# Antibody substitutions at a bacterial dUTPase interface

Target, bacterial deoxyuridine 5'-triphosphate nucleotidohydrolase (dUTPase): MKKLAIKILDNRLGTQFPLPAYATAGAAGLDLRALPETDLTITPGETQLIPTGMAIHIADPNYAAVILPRSGLGHKHGIVLGNLVGLIDSDYQGQLFVSCWNRSDKPFELQVGDRIAQLVILPVAQVEFDLVSDFSDSDRGDGGFGSTGIKDRSTEIKDTPK

Starting antibody Fv, with heavy (HC) and light (LC) chains each numbered sequentially: VH: QVQLVQSGAEVKKPGSSVKVSCKASGYTFNNDGTHWVRQAPGQGLEWIGVIVPGYDLAAYNQKFKGRATITADKSTSTAYMELSSLRSEDTAVYYCARVNFYDPETYNLMDVWGQGTLVTVSS VL: QIQLTQSPSSLSASVGDRVTITCSASSSVNNIYWYQQKPGKAPKAWIYKTSNLASGVPSRFSGSGSGTDYTLTISSLQPEDFATYYCQQSNRLPVTFGGGTKVEIK

Here is the predicted structure of the unmutated complex.
């Protein structure tokens, strides 16, 4: 189990409300809870910026986090993210906020402590570009073309040297 | 130490756009919120919106409904506010302000303000 | 949205007077934030989370309140306290400010 540094920014988290946890043994995401100061209504088409009362620090650049909608809220209630996906870089240390967008035609009643999004930790790779003039052949790359050891030749310019 | 420095005053015609810049120094710009607030002459403070540069999250006062666009350039630690379809009522001093999102006591407090940018919309 | 109504809109008082400014919210909030603004200057953070003084704010200032009713008090007004004071809420977007209270020295 990978350890993730967390700072509690709202003392209701970890006392009145539990820290985010995986809902099932197979869950990919940690449920993020809404910690606004009071309950609120998100009206049709409205977006509200909801604090989670916590900050994380991944620190390891081989990982990132994403904030995603909860499927039940998105499907049943039209509650999705105003920024679509929240991509959290390994060096981000600020509070996690959820941009709650009500894309439905009905008001949504958000209670303090409701699970409004999920946080997924993903392995990622940083890359440097290696500028090349050609790609190497691969096990799959020329299997359909390589009958003669040259590019098969419906696409090869039939040239005579000029 | 912590500073926000805004672009200079602008005079605009109705129907045009303005883009005000706000350069941050002395703190980690990407981790905090940058708010935009305006003040018409002799009037109170009016919130325009906020951006969290770390993951491109912005929220707006619905009053500015499609006219305001808040962006950030993480590489230069600079926030921008663009207001389009300008009217004479948009004449105001425009401020940017920082909130420290890491501090549990002050993440709703605009603790450092830019010097303000006067935007004048003349007919 | 949550409207903040400040009272009075302006006042004149003598050095040494006790001054009280009120901020009334249209619905309950957990905390109010206060800013001081002098003419031609940007606002300054003054009081956060209802009752905590921002850095450098003199101890003659205090904040209190709960629910819908909040106050800023200056126990003994000084000449440098001439300014306009604004309250703010962030319980709900949009962030809103009170209309301001201008404090003038007689």
């Amino acid at each position: 189990m990978k350890k993730l540094a967390i700072k509690i920014l709202d003392n209701r988290l970890g006392t009145q409300f539990p820290l985010p946890a995986y809902a099932t043994a197979g869950a990919a995401g940690l449920d993020l809870r809404a910690l606004p100061e009071t309950d609120l209504t998100i009206t049709p088409g409205e977006t509200q910026l909801i604090p989670t009362g916590m900050a994380i620090h991944i620190a390891d650049p081989n990982y990132a986090a994403v904030i995603l909608p909860r499927s039940g809220l998105g499907h049943k209630h039209g509650i999705v993210l105003g920024n679509l996906v929240g991509l959290i870089d390994s060096d981000y240390q600020g509070q996690l906020f959820v941009s709650c967008w009500n894309r439905s035609d009905k008001p949504f009643e958000l209670q303090v402590g409701d699970r409004i999004a999920q946080l997924v930790i993903l392995p990622v790779a940083q890359v440097e570009f290696d500028l090349v003039s050609d790609f190497s052949d691969s096990d799959r790359g020329d299997g359909g073309f390589g009958s003669t050891g040259i590019k098969d030749r419906s696409t090869e310019i039939k040239d005579t040297p000029k | 130490q912590v500073q926000l420095v805004q672009s200079g005053a602008e005079v605009k015609k109705p129907g045009s756009s303005v883009k005000v810049s706000c350069k941050a120094s002395g703190y980690t710009f990407n981790n905090d919120g940058t708010h935009w607030v305006r003040q018409a002459p002799g009037q109170g403070l009016e919130w325009i919106g906020v951006i969290v540069p770390g993951y491109d999250l912005a929220a707006y006062n619905q009053k500015f409904k499609g006219r305001a666009t808040i962006t950030a350039d993480k590489s230069t630690s600079t926030a921008y506010m663009e207001l389009s379809s300008l009217r004479s009522e948009d004449t105001a001093v425009y401020y940017c302000a920082r909130v420290n999102f890491y501090d549990p006591e002050t993440y709703n407090l605009m603790d450092v303000w830019g010097q303000g940018t006067l935007v004048t919309v003349s007919s | 949205q949550i409207q903040l109504t400040q009272s009075p809109s302006s006042l004149s008082a003598s050095v040494g007077d006790r001054v009280t400014i009120t901020c009334s919210a249209s619905s309950s909030v957990n905390n109010i934030y206060w800013y001081q603004q002098k003419p031609g200057k940007a606002p300054k953070a003054w009081i956060y989370k209802t009752s905590n003084l921002a850095s450098g704010v003199p101890s003659r200032f205090s904040g209190s309140g709960s629910g819908t009713d909040y106050t800023l008090t200056i126990s003994s007004l000084q000449p440098e306290d001439f300014a306009t004071y604004y309250c703010q809420q962030s319980n709900r977007l949009p962030v809103t400010f009170g209309g301001g209270t201008k404090v003038e020295i007689k």

All structures and outcomes here come from computation, not from laboratory measurement.

## 1. LC L93H

Problem: With the starting design as the reference, what does LC L93H in CDR-L3 do?

Solution: Predicted binding is reduced. LC Leu93 rests against target Gln48 and Leu49, and its backbone hydrogen-bonds to Gln48. The candidate cannot be placed reliably, but polar histidine probably suits this patch less well than leucine.

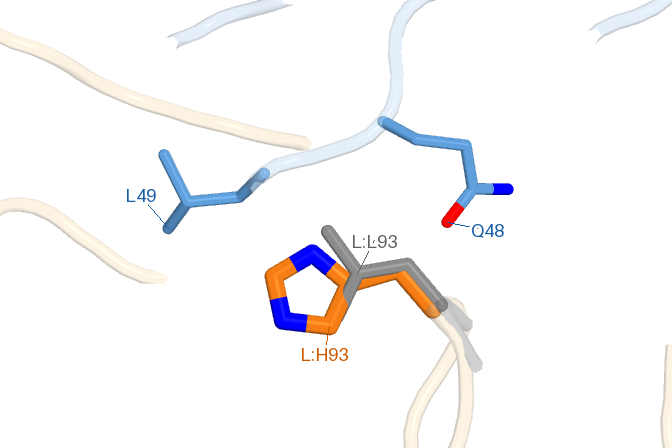
LC L93H, with the old side chain in gray, the new one in orange, and target Gln48 and Leu49 in blue. In every panel, a dashed line is a polar contact in that particular model; the text counts only contacts that most of the models share.

## 2. HC L57P

Problem: How does HC L57P in CDR-H2 fare?

Solution: The modelled interaction gets much weaker. HC Leu57 lies against target Leu49, Asn83 and Ser99. Proline may give up that packing and distort the loop, though there is no trustworthy pose to confirm this.

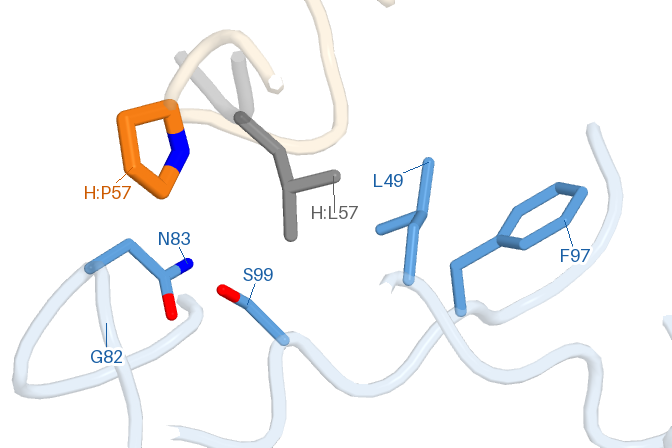
HC L57P beside target Leu49, Asn83 and Ser99.

## 3. HC L57T/Y102L

Problem: What follows from HC L57T/Y102L, in CDR-H2 and CDR-H3?

Solution: Predicted binding is greatly reduced, and the candidate's placement is uncertain. Threonine shortens the side chain facing target Leu49, while leucine replaces the ring that meets target Lys7, Ala55 and Gln93. Either loss could be responsible.

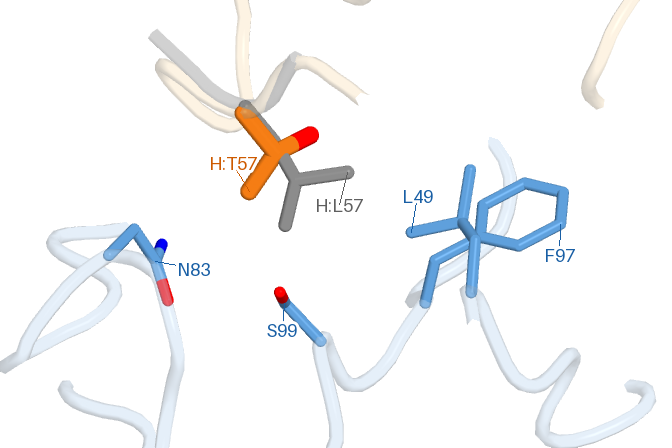
HC L57T with target Leu49, Asn83, Phe97 and Ser99.

## 4. HC Y107T

Problem: Does HC Y107T in CDR-H3 alter the prediction?

Solution: Predicted binding is essentially unchanged, and the reference stays. HC Tyr107 only grazes target Pro51 and Gln95, so its ring may contribute little here. The candidate adopts a different pose, in which threonine hydrogen-bonds to the backbone of target Gln16.

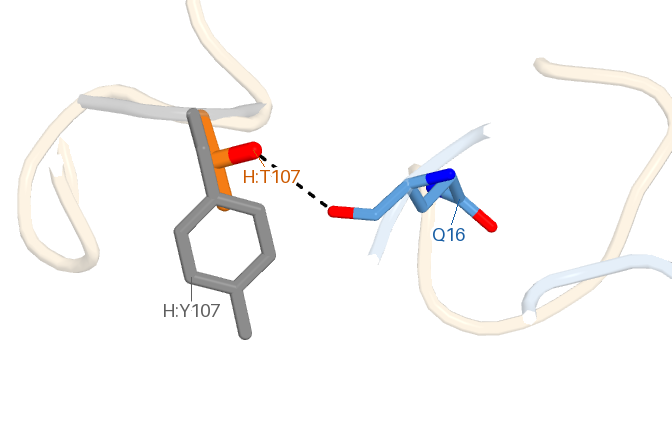
HC Y107T and target Gln16.

## 5. HC G54F

Problem: What is the effect of HC G54F in CDR-H2?

Solution: The modelled interaction gets weaker. HC Gly54 sits just within reach of target Leu87 and Tyr92. With phenylalanine the pose changes and the ring finds no stable partner, suggesting that the original arrangement accommodates its bulk poorly.

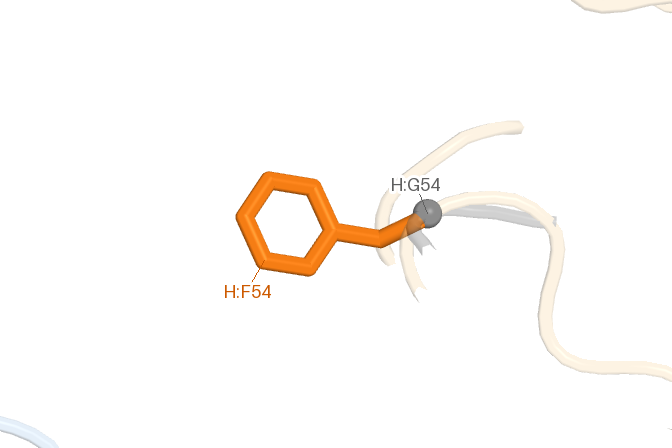
HC G54F, with no target residue near enough to draw.

## 6. HC N108M/LC R92T

Problem: How does HC N108M/LC R92T, spanning both CDR3 loops, compare with the reference?

Solution: It reduces predicted binding. HC Asn108 merely brushes target Glu37, whereas LC Arg92 forms a salt bridge with target Glu46 and a hydrogen bond to the Thr41 backbone. Losing the positive charge is a plausible cause, but the substitutions are not separated and no dependable pose emerges.

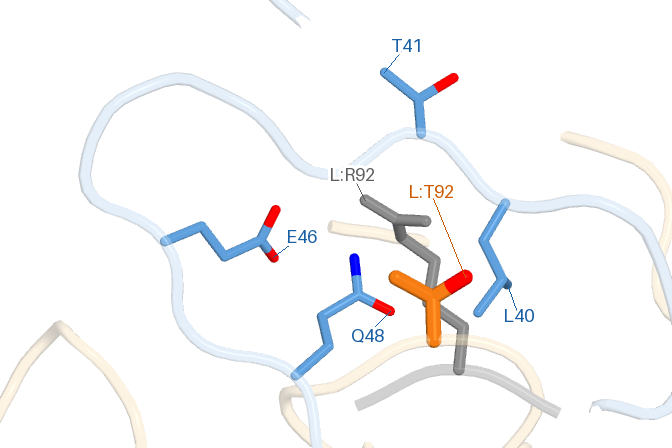
LC R92T near target Thr41, Glu46 and Gln48.

## 7. HC D56N

Problem: What happens with HC D56N in CDR-H2?

Solution: Predicted binding is sharply reduced. HC Asp56 hardly meets target Asn83, and the candidate's pose is unresolved, so the contacts do not explain why replacing an acid with its amide costs so much.

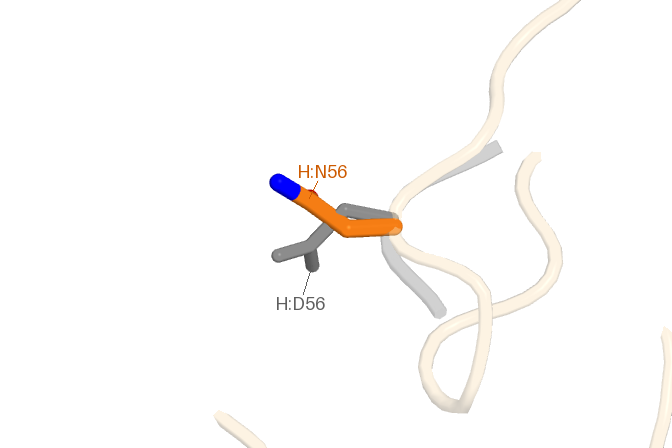
HC D56N, with no target residue within drawing distance.

## 8. HC P104N

Problem: Where does HC P104N in CDR-H3 rank?

Solution: Below the reference, with a weaker modelled interaction. HC Pro104 makes a nonpolar contact with target Leu9. Asparagine yields no reliable pose; it may both match leucine poorly and loosen the loop.

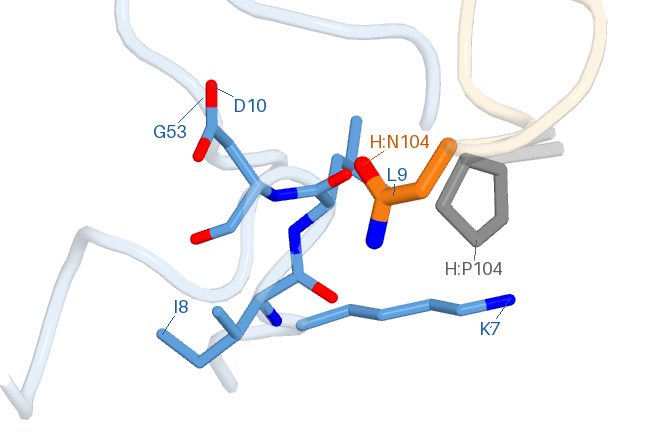
HC P104N alongside target Lys7, Leu9 and Asp10.

## 9. HC Y102F/N108S

Problem: What does HC Y102F/N108S in CDR-H3 do?

Solution: The modelled interaction gets far weaker. Phenylalanine removes the hydroxyl from the ring facing target Lys7, Ala55 and Gln93, and serine shortens a side chain near target Glu37. The new contacts are uncertain, and neither substitution can be blamed alone.

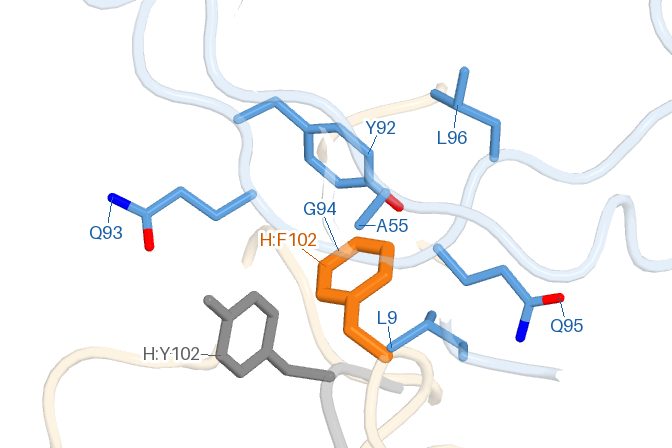
HC Y102F among target Leu9, Ala55 and Gln93.

## 10. HC F101L

Problem: How does HC F101L in CDR-H3 fare?

Solution: Predicted binding is improved, and this candidate becomes the reference. Leucine packs against target Phe97 as phenylalanine does, while HC Tyr102 loses its packing with target Gln93. The smaller hydrophobic side chain may fit more easily, although these contacts alone do not explain the gain.

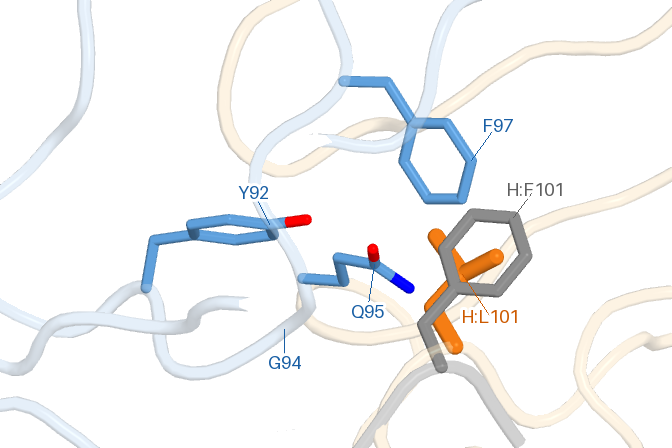
HC F101L with target Gly94, Gln95 and Phe97.

## 11. HC V52W/G54F

Problem: What follows from adding HC V52W/G54F in CDR-H2?

Solution: A large reduction in predicted binding. HC Val52 rests on target Tyr92, and HC Gly54 skims target Leu87, Ile88, Asp89 and Tyr92. Two bulky rings probably crowd this surface, though the candidate has no credible pose to show it.

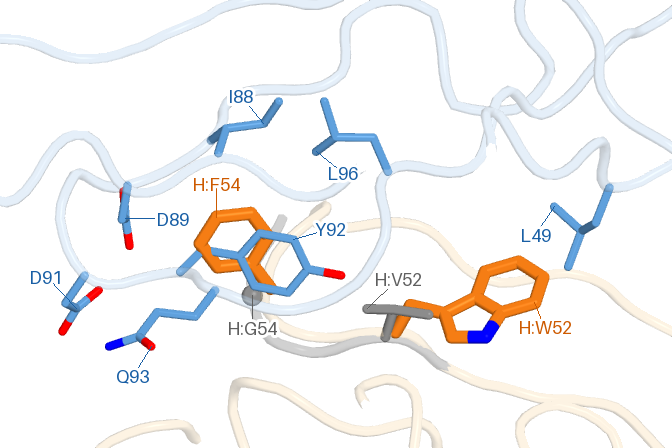
HC V52W/G54F near target Ile88, Asp89 and Tyr92.

## 12. LC L93G

Problem: What is the effect of LC L93G in CDR-L3?

Solution: The modelled interaction gets much weaker. Glycine keeps the backbone hydrogen bond to target Gln48 but loses the packing against Gln48 and Leu49. Elsewhere, HC Tyr102 trades a hydrogen bond to target Lys7 for contacts with Gln93, while HC Tyr55 and Tyr107 lose packing with target Leu87 and Phe97, respectively. Together with LC L93H, this suggests that leucine's nonpolar side chain matters.

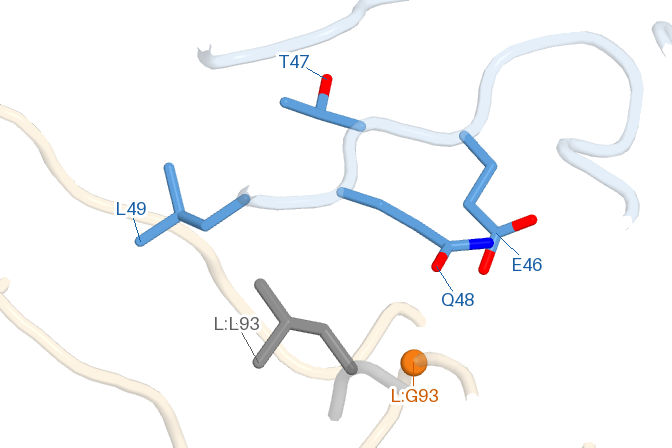
LC L93G beside target Gln48 and Leu49.

## 13. HC G54H/Y107F

Problem: How does HC G54H/Y107F, in CDR-H2 and CDR-H3, compare?

Solution: Predicted binding is reduced. Histidine settles against target Ile88, Asp89 and Tyr92 and hydrogen-bonds to the Asp89 backbone, and LC Asn91 gains a hydrogen bond to target Thr38. However, HC Phe107 only grazes target Phe97, where tyrosine packs. HC Asn31 also loses its hold on target Gln93, as does HC Tyr55 on target Leu87. The losses appear to outweigh the gains, with each substitution's share unknown.

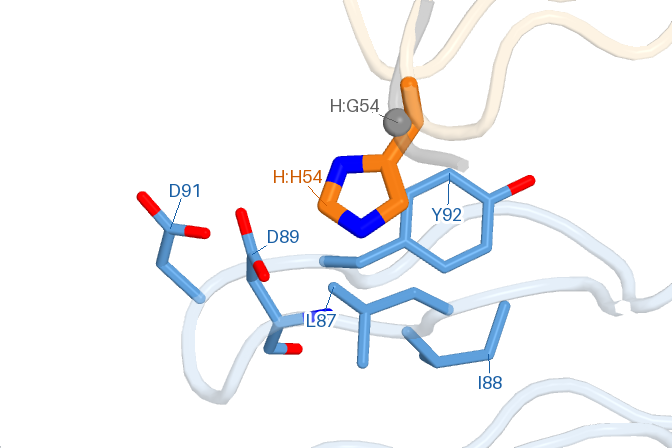
HC G54H with target Ile88, Asp89 and Tyr92.

## 14. HC V52I

Problem: What happens with HC V52I in CDR-H2?

Solution: The modelled interaction gets stronger, so HC V52I joins F101L in the reference. Isoleucine keeps valine's contact with target Tyr92 and also reaches Phe97. HC Tyr102 regains packing with target Gln93, while HC Ala59 loses it with target Leu49. One extra carbon seems to fill space by the aromatic rings without the bulk of tryptophan.

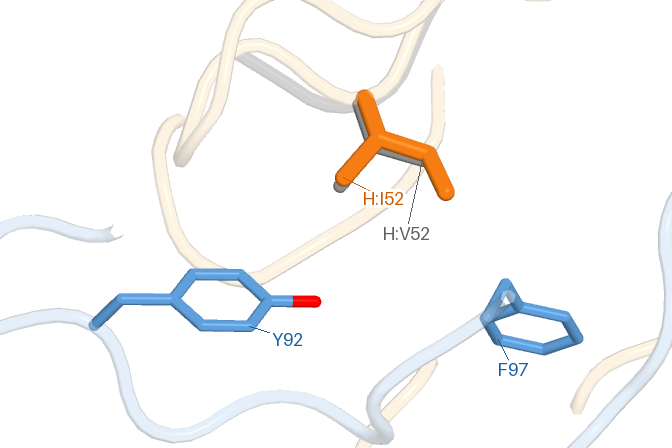
HC V52I beside target Tyr92 and Phe97.

## 15. HC Y55Q/LC N30G

Problem: Where does HC Y55Q/LC N30G, in CDR-H2 and CDR-L1, rank?

Solution: Predicted binding is improved, and both substitutions are kept. Like tyrosine, HC Gln55 packs against target Ile88 and Tyr92 and hydrogen-bonds to the Phe97 backbone, but it exchanges Ile67, Gly86 and Leu87 for Leu96. LC Gly30 gives up close packing with target Glu37 and Thr38 and a hydrogen bond to Thr38. Meanwhile, LC Asn91 gains packing with target Glu37 and a hydrogen bond to its backbone, and HC Tyr107 shifts from target Phe97 to Gln95. Smaller side chains may let the loops settle differently, but neither substitution can be credited alone.

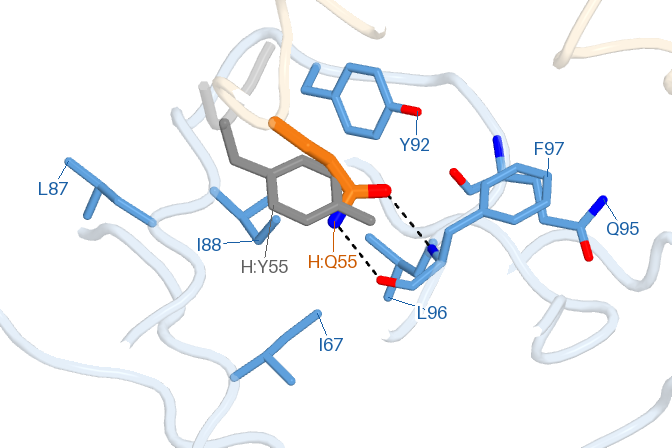
HC Y55Q among target Ile88, Tyr92, Leu96 and Phe97.

## What the target wants from a binder

The best design carries HC V52I/Y55Q/F101L and LC N30G: VH: QVQLVQSGAEVKKPGSSVKVSCKASGYTFNNDGTHWVRQAPGQGLEWIGVIIPGQDLAAYNQKFKGRATITADKSTSTAYMELSSLRSEDTAVYYCARVNLYDPETYNLMDVWGQGTLVTVSS VL: QIQLTQSPSSLSASVGDRVTITCSASSSVGNIYWYQQKPGKAPKAWIYKTSNLASGVPSRFSGSGSGTDYTLTISSLQPEDFATYYCQQSNRLPVTFGGGTKVEIK

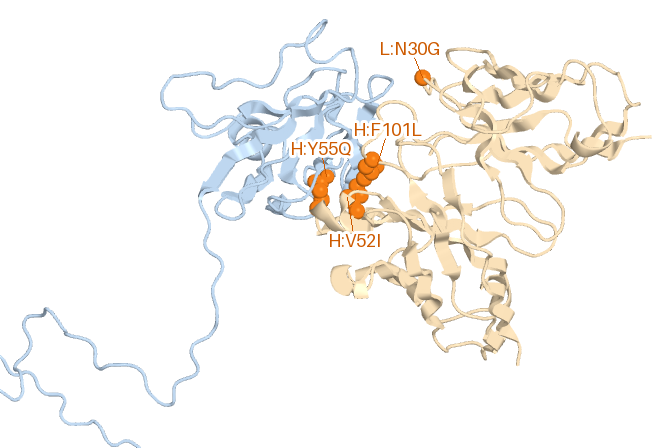
The final complex, with the target in pale blue, the binder in pale orange and side chains that differ from the start as orange spheres.

Its predicted binding is greatly improved over the start, and its interface is modelled with confidence.

Around target Tyr92 and Phe97, the predictions favor medium-sized aliphatic side chains, HC Ile52 and Leu101, plus a residue at HC 55 that hydrogen-bonds to the target backbone. Glutamine serves there, though it is assessed only together with LC Gly30. Target Leu49 is best matched by HC Leu57 and LC Leu93, and target Leu9 by HC Pro104. The favored design also keeps positively charged LC Arg92 opposite target Glu46, HC Asn31 hydrogen-bonded to target Gln93, and HC Tyr102 against target Lys7 and Gln93.

The predictions argue against rings in place of HC Gly54, shrinking the leucines at target Leu49 or making them polar, and asparagine in place of HC Asp56 or Pro104. Overall, they favor close fit over added bulk.